User: The target is a YqcC family protein from Methylobacter.

Target sequence: MVCDKRQRIAELLFDVEVQLRRLNYWQVTVPSIEALSSGLPFSCDTLTFPQWLQFIFLPKMHNLIECSAPLPTACAITPYAKEYFKRTDAGVQTLLAHLNEIDTLLTDL

Starting minibinder: MSEKSKERLKELFREEYEEDKKQFAPTPEDEKMFKKVLKMIDAGELNSKKDVEKAMQESYGALRIQLLNLGKAMKKLEEEKKANQ

Here is the predicted structure of the unmutated complex.
């Protein structure tokens, strides 16, 4: 079986969800429309970074992959994630590794 | 909501859908859910941002994405109404 970068990204997206659930960031309640409608990068004015992953990034990426649509060519998620979690020592390294691999794969598409 | 506002809302909703497609290529499921949301508007199920937020809470995937686009359209409709006062 030929390893597909798109298939690898799909696996990583699921692994990110697993990490968000493990770290207790995965929430049941959907943020308000106002919070979800930010025009700023990563919705930094209205959402936490885990919320942005859960409600903006993951759903969009899954949809694009499932329909074989073009993926974004660069997201630069890793620098933002490292800054967000810079004072967190609760086992976020696996999450950061997954995000870094996603960034790398998206840049090499 | 009034029939005039409903028609304007559907126009703005289509604009949000088309804008989303410029950044992310459209998928068949996105189009299916766009049409489903249009039917929900016509059926009077989605009259306010609160209705849309409740529907988003009960949805996921492409449906949630289109409901978010509708929510953005509702925000723009309110801004238009204020600007025209």
């Amino acid at each position: 079986m030929v390893c597909d970068k798109r298939q690898r990204i799909a696996e990583l997206l699921f692994d990110v969800e697993v990490q968000l659930r493990r770290l207790n960031y995965w929430q049941v309640t959907v943020p308000s429309i106002e919070a979800l409608s930010s025009g700023l990068p990563f919705s930094c004015d209205t959402l936490t970074f885990p919320q942005w992953l859960q409600f903006i990034f993951l759903p969009k990426m899954h949809n694009l992959i499932e329909c074989s649509a073009p993926l974004p060519t660069a997201c630069a998620i890793t620098p933002y994630a490292k800054e967000y979690f810079k004072r967190t020592d609760a086992g976020v390294q696996t999450l950061l590794a997954h995000l870094n691999e996603i960034d790398t794969l998206l840049t090499d598409l | 909501m009034s029939e005039k506002s409903k028609e304007r809302l559907k126009e703005l909703f289509r604009e949000e859908y088309e804008e989303d497609k410029k950044q992310f290529a459209p998928t068949p499921e996105d189009e299916k859910m766009f049409k489903k949301v249009l039917k929900m508007i016509d059926a009077g199920e989605l009259n306010s941002k609160k209705d849309v937020e409740k529907a988003m809470q009960e949805s996921y995937g492409a449906l949630r994405i289109q409901l978010l686009n509708l929510g953005k359209a509702m925000k723009k409709l309110e801004e238009e109404k204020k600007a025209n006062q």

Every structure and binding outcome here is predicted by modeling the interface, not measured.

What do the binder mutations A25P and Q66M do in the first trial?

Reply: Predicted affinity increases, and the pair becomes the current lead. In a binder loop, Ala25 rests on target Pro70, whereas Pro25 only grazes target Leu64. Position 66, in helix 4, makes no lasting contact either way. Proline may stiffen the loop, but the contacts don't explain the gain.

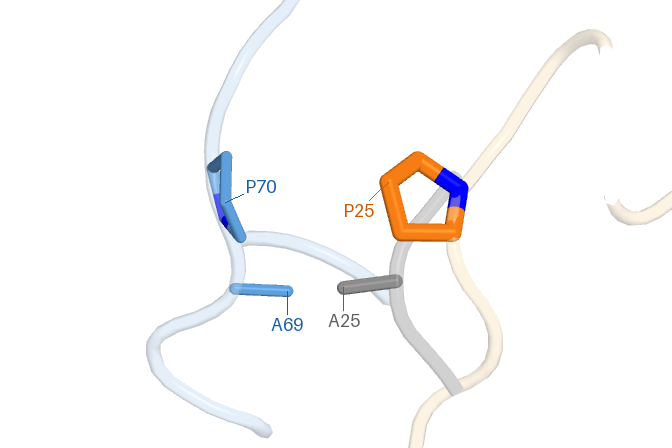
A25P near target Ala69 and Pro70, with the old side chain gray, the new one orange and the target blue. These views use one predicted model apiece and draw its polar contacts as dashes; only those that persist from model to model count as bonds in the text.

User: What about Q57E with L68I?

Reply: They bring a large predicted loss. In the current lead, Gln57 of helix 3 hydrogen-bonds to the backbone of target Val28 and Val30, while Leu68 of helix 4 meets target Ile33 and Leu36. The variant cannot be placed reliably, leaving the cause open.

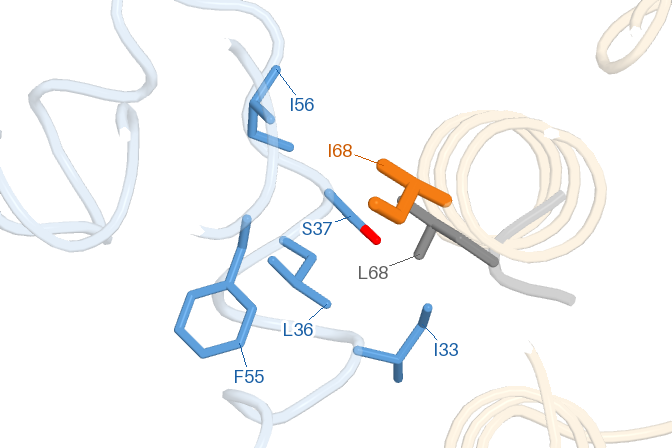
L68I near target Ile33, Leu36 and Ile56.

User: And T27V with A62N?

Reply: Predicted affinity holds steady, so the current lead stays. Valine keeps loop position 27 against target Cys67 but lacks the hydroxyl to bond with target Asn63. Binder Asp30 also loses its bond to Asn63, while Asn62 in helix 4 gains one, perhaps compensating.

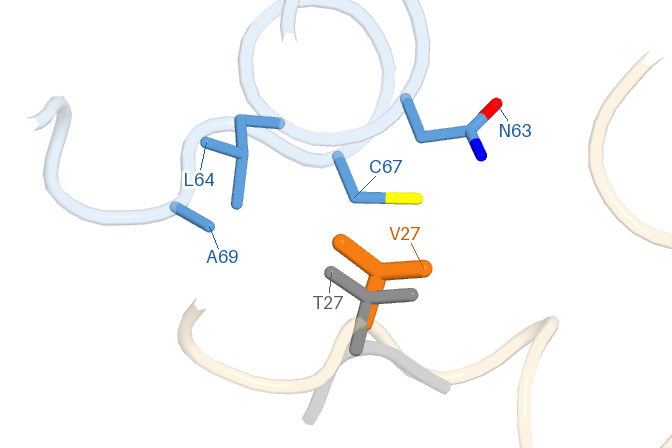
T27V near target Asn63 and Cys67.

User: How does E53D fare?

Reply: It is far less likely to bind, by the model, and has no dependable pose. Glu53 in helix 3 lies against target Ile33 and hydrogen-bonds to its backbone. Aspartate keeps the charge but is a carbon shorter, so reach probably matters.

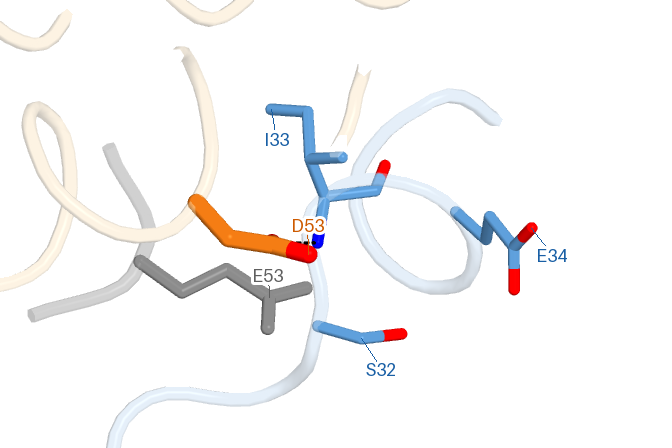
E53D near target Ser32, Ile33 and Glu34.

User: What happens with R64Y?

Reply: It outperforms in silico and becomes the current lead. Arg64 in helix 4 only brushes target Val30 and Phe55. Tyr64 rests against target Phe55 and Pro59 and hydrogen-bonds to the Phe55 backbone, so both ring and hydroxyl seem useful. Binder Glu53, Met56 and Ala62 also gain contacts, with target Ser32, Leu36 and Asn63 respectively.

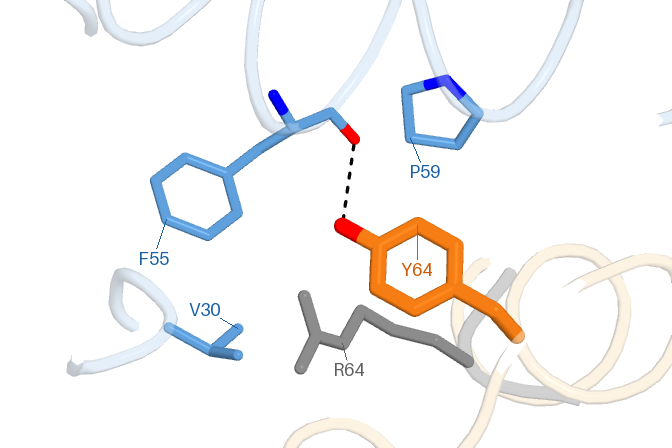
R64Y near target Phe55 and Pro59.

User: What does P25S do?

Reply: It is predicted to be harmless, and the current lead stands. Binder Pro25 now sits against target Pro70. Serine gives up that contact, suggesting it contributes little.

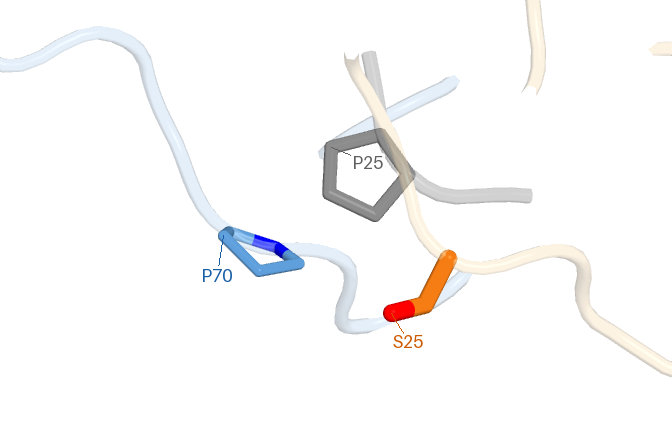
P25S near target Pro70.

User: What about E29R, A62R and Y64Q together?

Reply: Predicted affinity decreases sharply. In the current lead, Glu29 of helix 2 skims target Cys67, the Ala62 backbone bonds to target Asn63, and Tyr64 covers target Phe55 and Pro59. Losing that ring is a plausible cause, but the variant's pose is uncertain and no mutation is isolated.

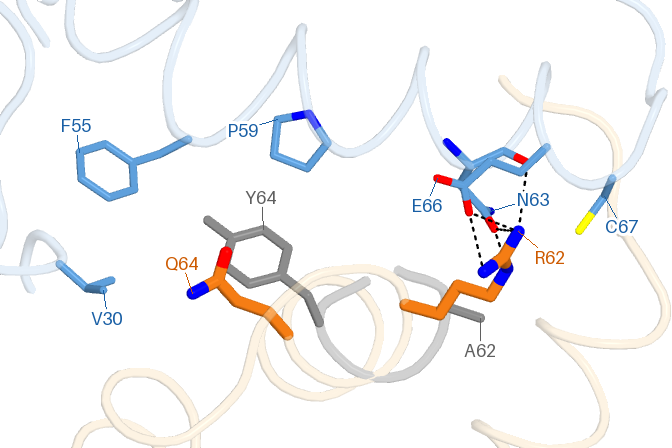
A62R and Y64Q near target Phe55, Pro59 and Asn63.

User: And D30N, K49E and E53P?

Reply: These underperform badly in silico. Asn30 in helix 2 keeps the bond to target Asn63. In helix 3, however, Glu49 loses lysine's salt bridge to target Glu34, and Pro53 still touches target Ile33 but no longer bonds to its backbone. Binder Gln57 loses its backbone bonds too. Charge reversal and a helix distorted by proline could both contribute.

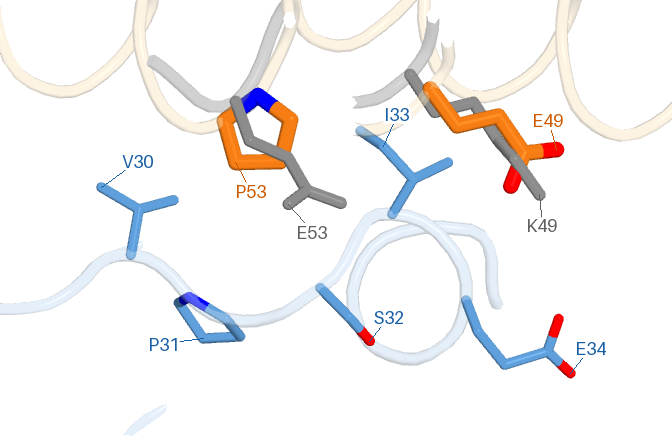
E53P and K49E near target Ser32, Ile33 and Glu34.

User: How do E53R, A62P and L68F fare?

Reply: They are predicted to be very harmful, and no convincing pose emerges. They replace binder Glu53, which bonds to target Ile33, put proline in helix 4 where Ala62 bonds to target Asn63, and enlarge Leu68 beside target Leu36. Any of these could be responsible.

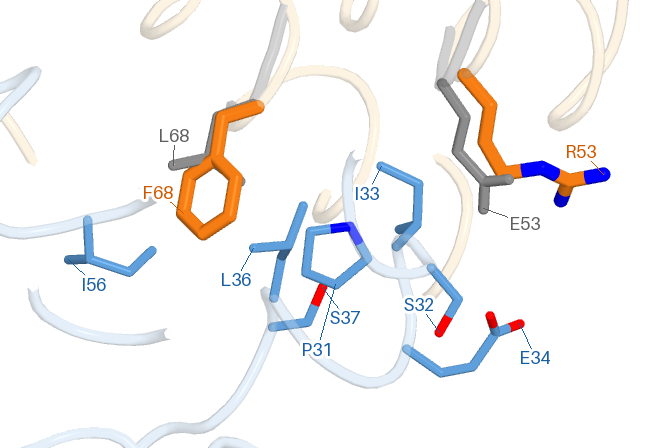
E53R and L68F near target Ile33 and Leu36, with the variant laid onto the earlier design's pose.

User: What does Q57E do alone?

Reply: Predicted affinity is essentially unchanged, and the current lead remains. Binder Glu57 keeps its contact and backbone bond with target Val30 but loses the bond to Val28, consistent with losing glutamine's amide donor. This casts suspicion on L68I in the second trial, although that design also lacked Tyr64.

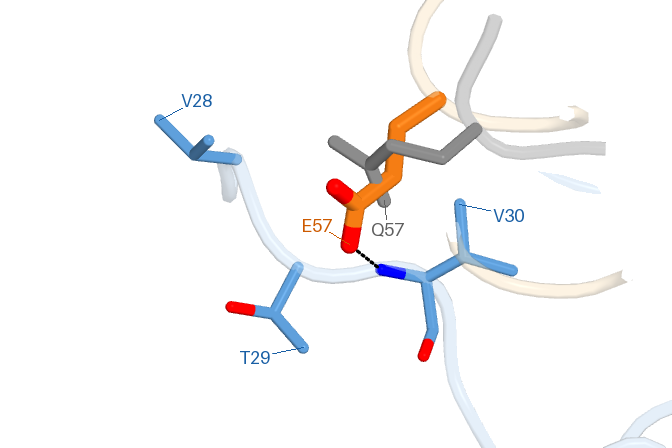
Q57E near target Val28, Thr29 and Val30.

User: What about P26G, Y60K and A73G?

Reply: They give a predicted gain and form the current lead. Loop residue Gly26 just grazes target Ala69, while loop position 60 and helix 4 position 73 have no lasting target contact before or after. Binder Leu68 newly reaches target Ile56, hinting at a subtle repositioning, but no single mutation can be credited.

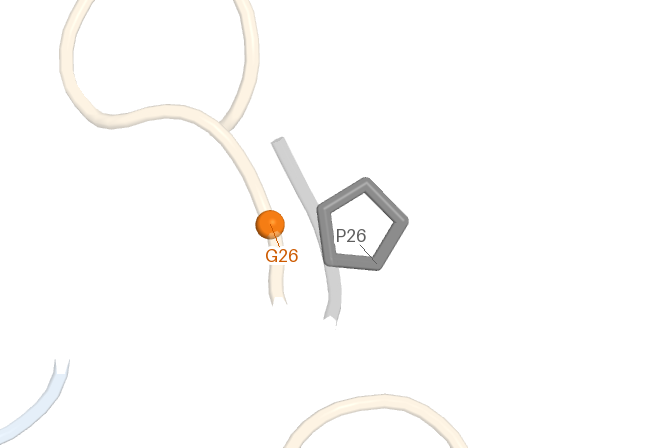
P26G, with no target residue close enough to draw.

User: And E15K?

Reply: The prediction is neutral, and the current lead is kept. Neither side chain at this helix 1 position engages the target, which probably explains why reversing the charge is tolerated.

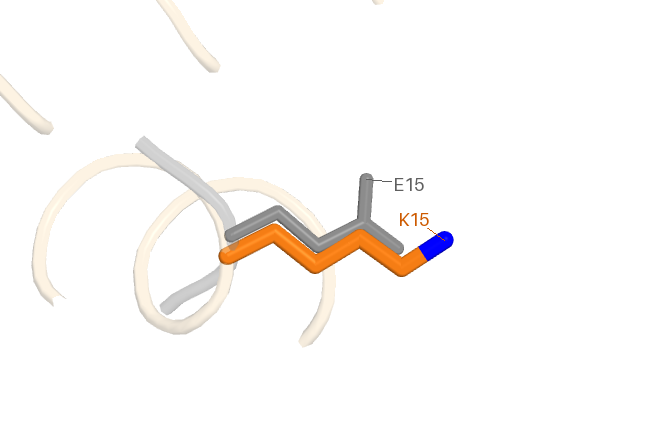
E15K, with no target residue close enough to draw.

User: What happens with Q57Y, I65S and G71Y?

Reply: The variant is much less likely to bind, by the model. In helix 4, Tyr71 adds contacts with target Ile33, Glu34 and Ser37, where glycine hardly touched, but Ser65 gives up most of isoleucine's contact with target Lys60 and Asn63. Tyr57 meets target Ile33 instead of bonding to the Val28 and Val30 backbone. Binder Lys49 and Asp30 lose their polar links too, so the new rings may displace the binder.

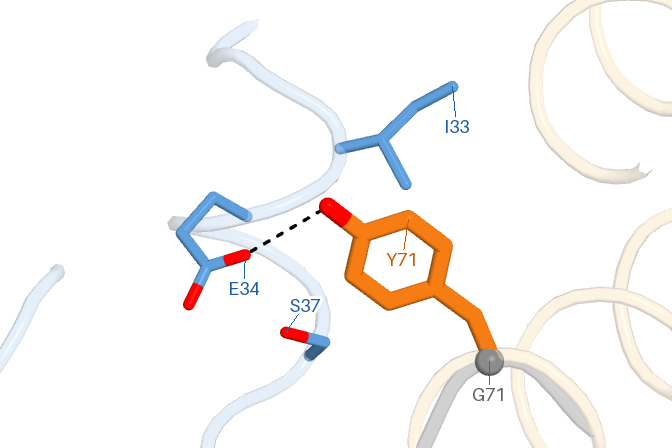
G71Y near target Ile33, Glu34 and Ser37, with the old binder laid onto the new pose.

User: How about D20E with K54R?

Reply: They make no real difference in silico, so the current lead stays. Both preserve charge: Glu20 in helix 1 keeps the salt bridge to target Lys60, and position 54 in helix 3 remains out of steady contact.

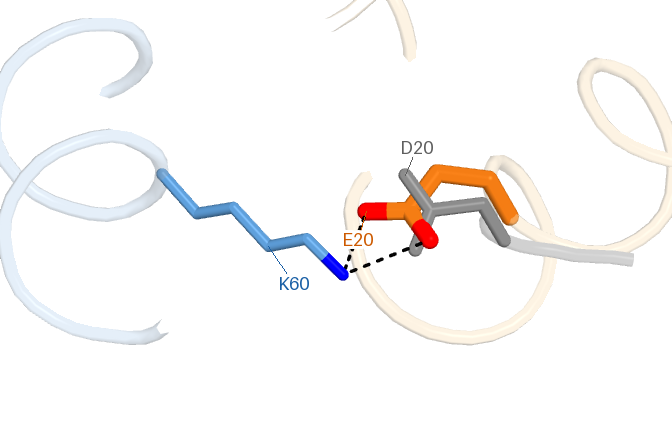
D20E near target Lys60.

User: And D20I with K72R?

Reply: Predicted affinity decreases. Arg72 in helix 4 stays against target Ser37 and adds a bond to the target Leu36 backbone, but uncharged Ile20 loses the salt bridge to target Lys60. Binder Asp30, Val52 and Leu68 also shed contacts. The missing acid is a plausible cause, though it isn't isolated.

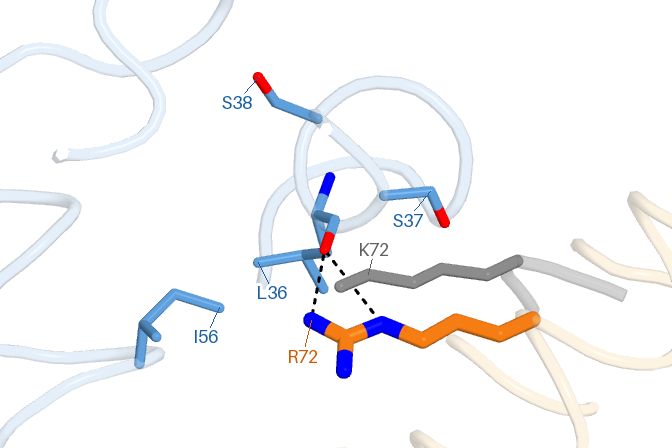
K72R near target Leu36 and Ser37.

User: What does Q23E do?

Reply: It is predicted to be harmless, leaving the current lead in place. Either side chain in helix 1 only skims target Pro72, so the added charge seems to have little to act on.

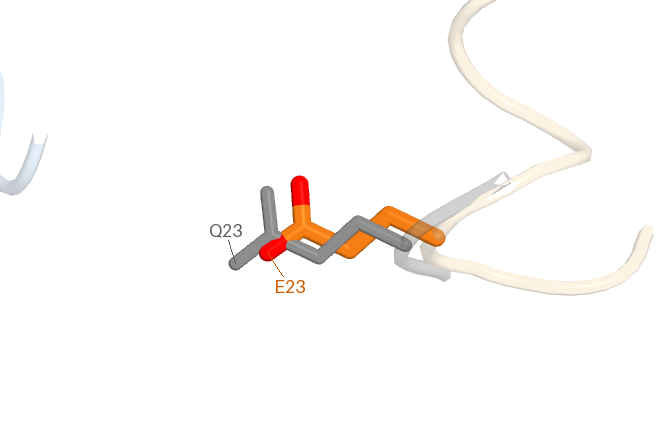
Q23E, with no target residue close enough to draw.

User: What about P25A with Y64P?

Reply: The result is a large predicted loss. Ala25 keeps the contact with target Pro70, but Pro64 loses tyrosine's hold on target Phe55 and Pro59. Binder Ile65 and Leu68 lose contacts as well. Since position 25 tolerated serine, the likelier cause is replacing the ring with a helix-disrupting proline.

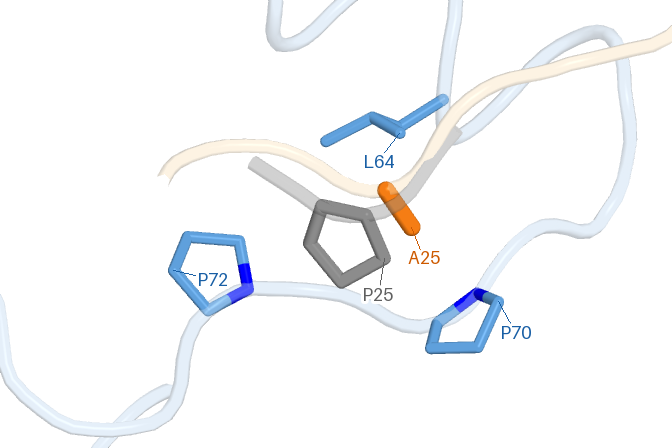
P25A near target Leu64, Pro70 and Pro72.

User: And E53N with Y64M?

Reply: Predicted affinity drops steeply, with no trustworthy pose. The pair shortens binder Glu53, which bonds to target Ile33, and removes the Tyr64 ring from target Phe55 and Pro59. Both changes could matter.

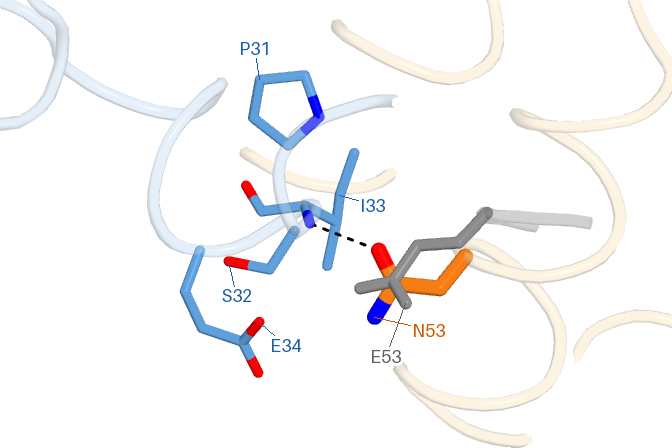
E53N near target Ser32, Ile33 and Glu34.

User: How does D20E with Y64M fare?

Reply: It underperforms heavily in silico. Binder Met64 touches target Pro59 but loses Phe55 and its backbone bond. Glu20 touches target Lys60 without a salt bridge, and binder Met56, Ile65 and Leu68 lose contacts. D20E was tolerated alongside K54R, so Y64M is the likelier cause, suggesting that greasy bulk cannot replace tyrosine.

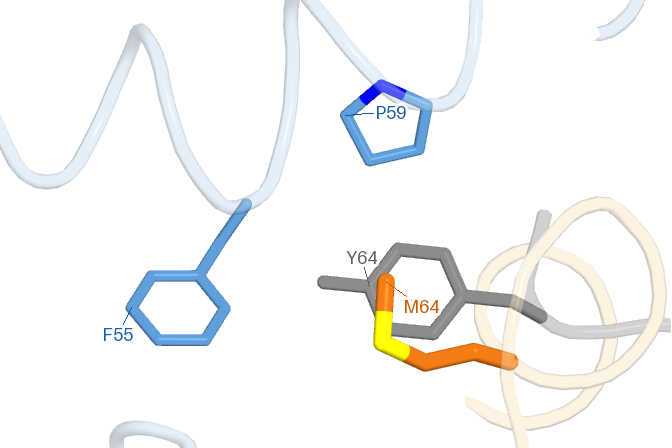
Y64M near target Phe55 and Pro59.

User: Which design is best overall, and what does this target want?

Reply: The lead from trial 11 is best, carrying A25P, P26G, Y60K, R64Y, Q66M and A73G. It has a confidently modeled interface and a large predicted gain over the start.

Final sequence: MSEKSKERLKELFREEYEEDKKQFPGTPEDEKMFKKVLKMIDAGELNSKKDVEKAMQESKGALYIMLLNLGKGMKKLEEEKKANQ

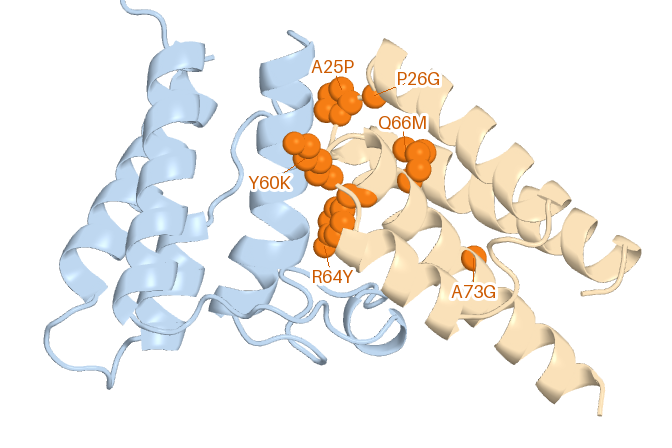
The final complex, with the target pale blue, the binder pale orange and side chains that differ from the start as orange spheres.

The predictions most clearly favor tyrosine at binder position 64, against target Phe55 and Pro59, and glutamate at 53, reaching the target Ile33 backbone. With less direct evidence, they favor an acid at 20 for target Lys60, lysine at 49 for target Glu34, and glutamine or glutamate at 57 for the target Val30 backbone.

Around these, the modeled interface uses nonpolar binder residues: Phe24 and Ile65 by target Lys60, Val52 on target Ile33, and Met56 and Leu68 on target Leu36. Binder positions 15, 23 and 25 tolerate the changes tried.

The predictions argue against shortening Glu53 or replacing Tyr64. From combined mutations only, they also discourage prolines at helical contact positions, replacing Leu68, and large rings at 57 and 71.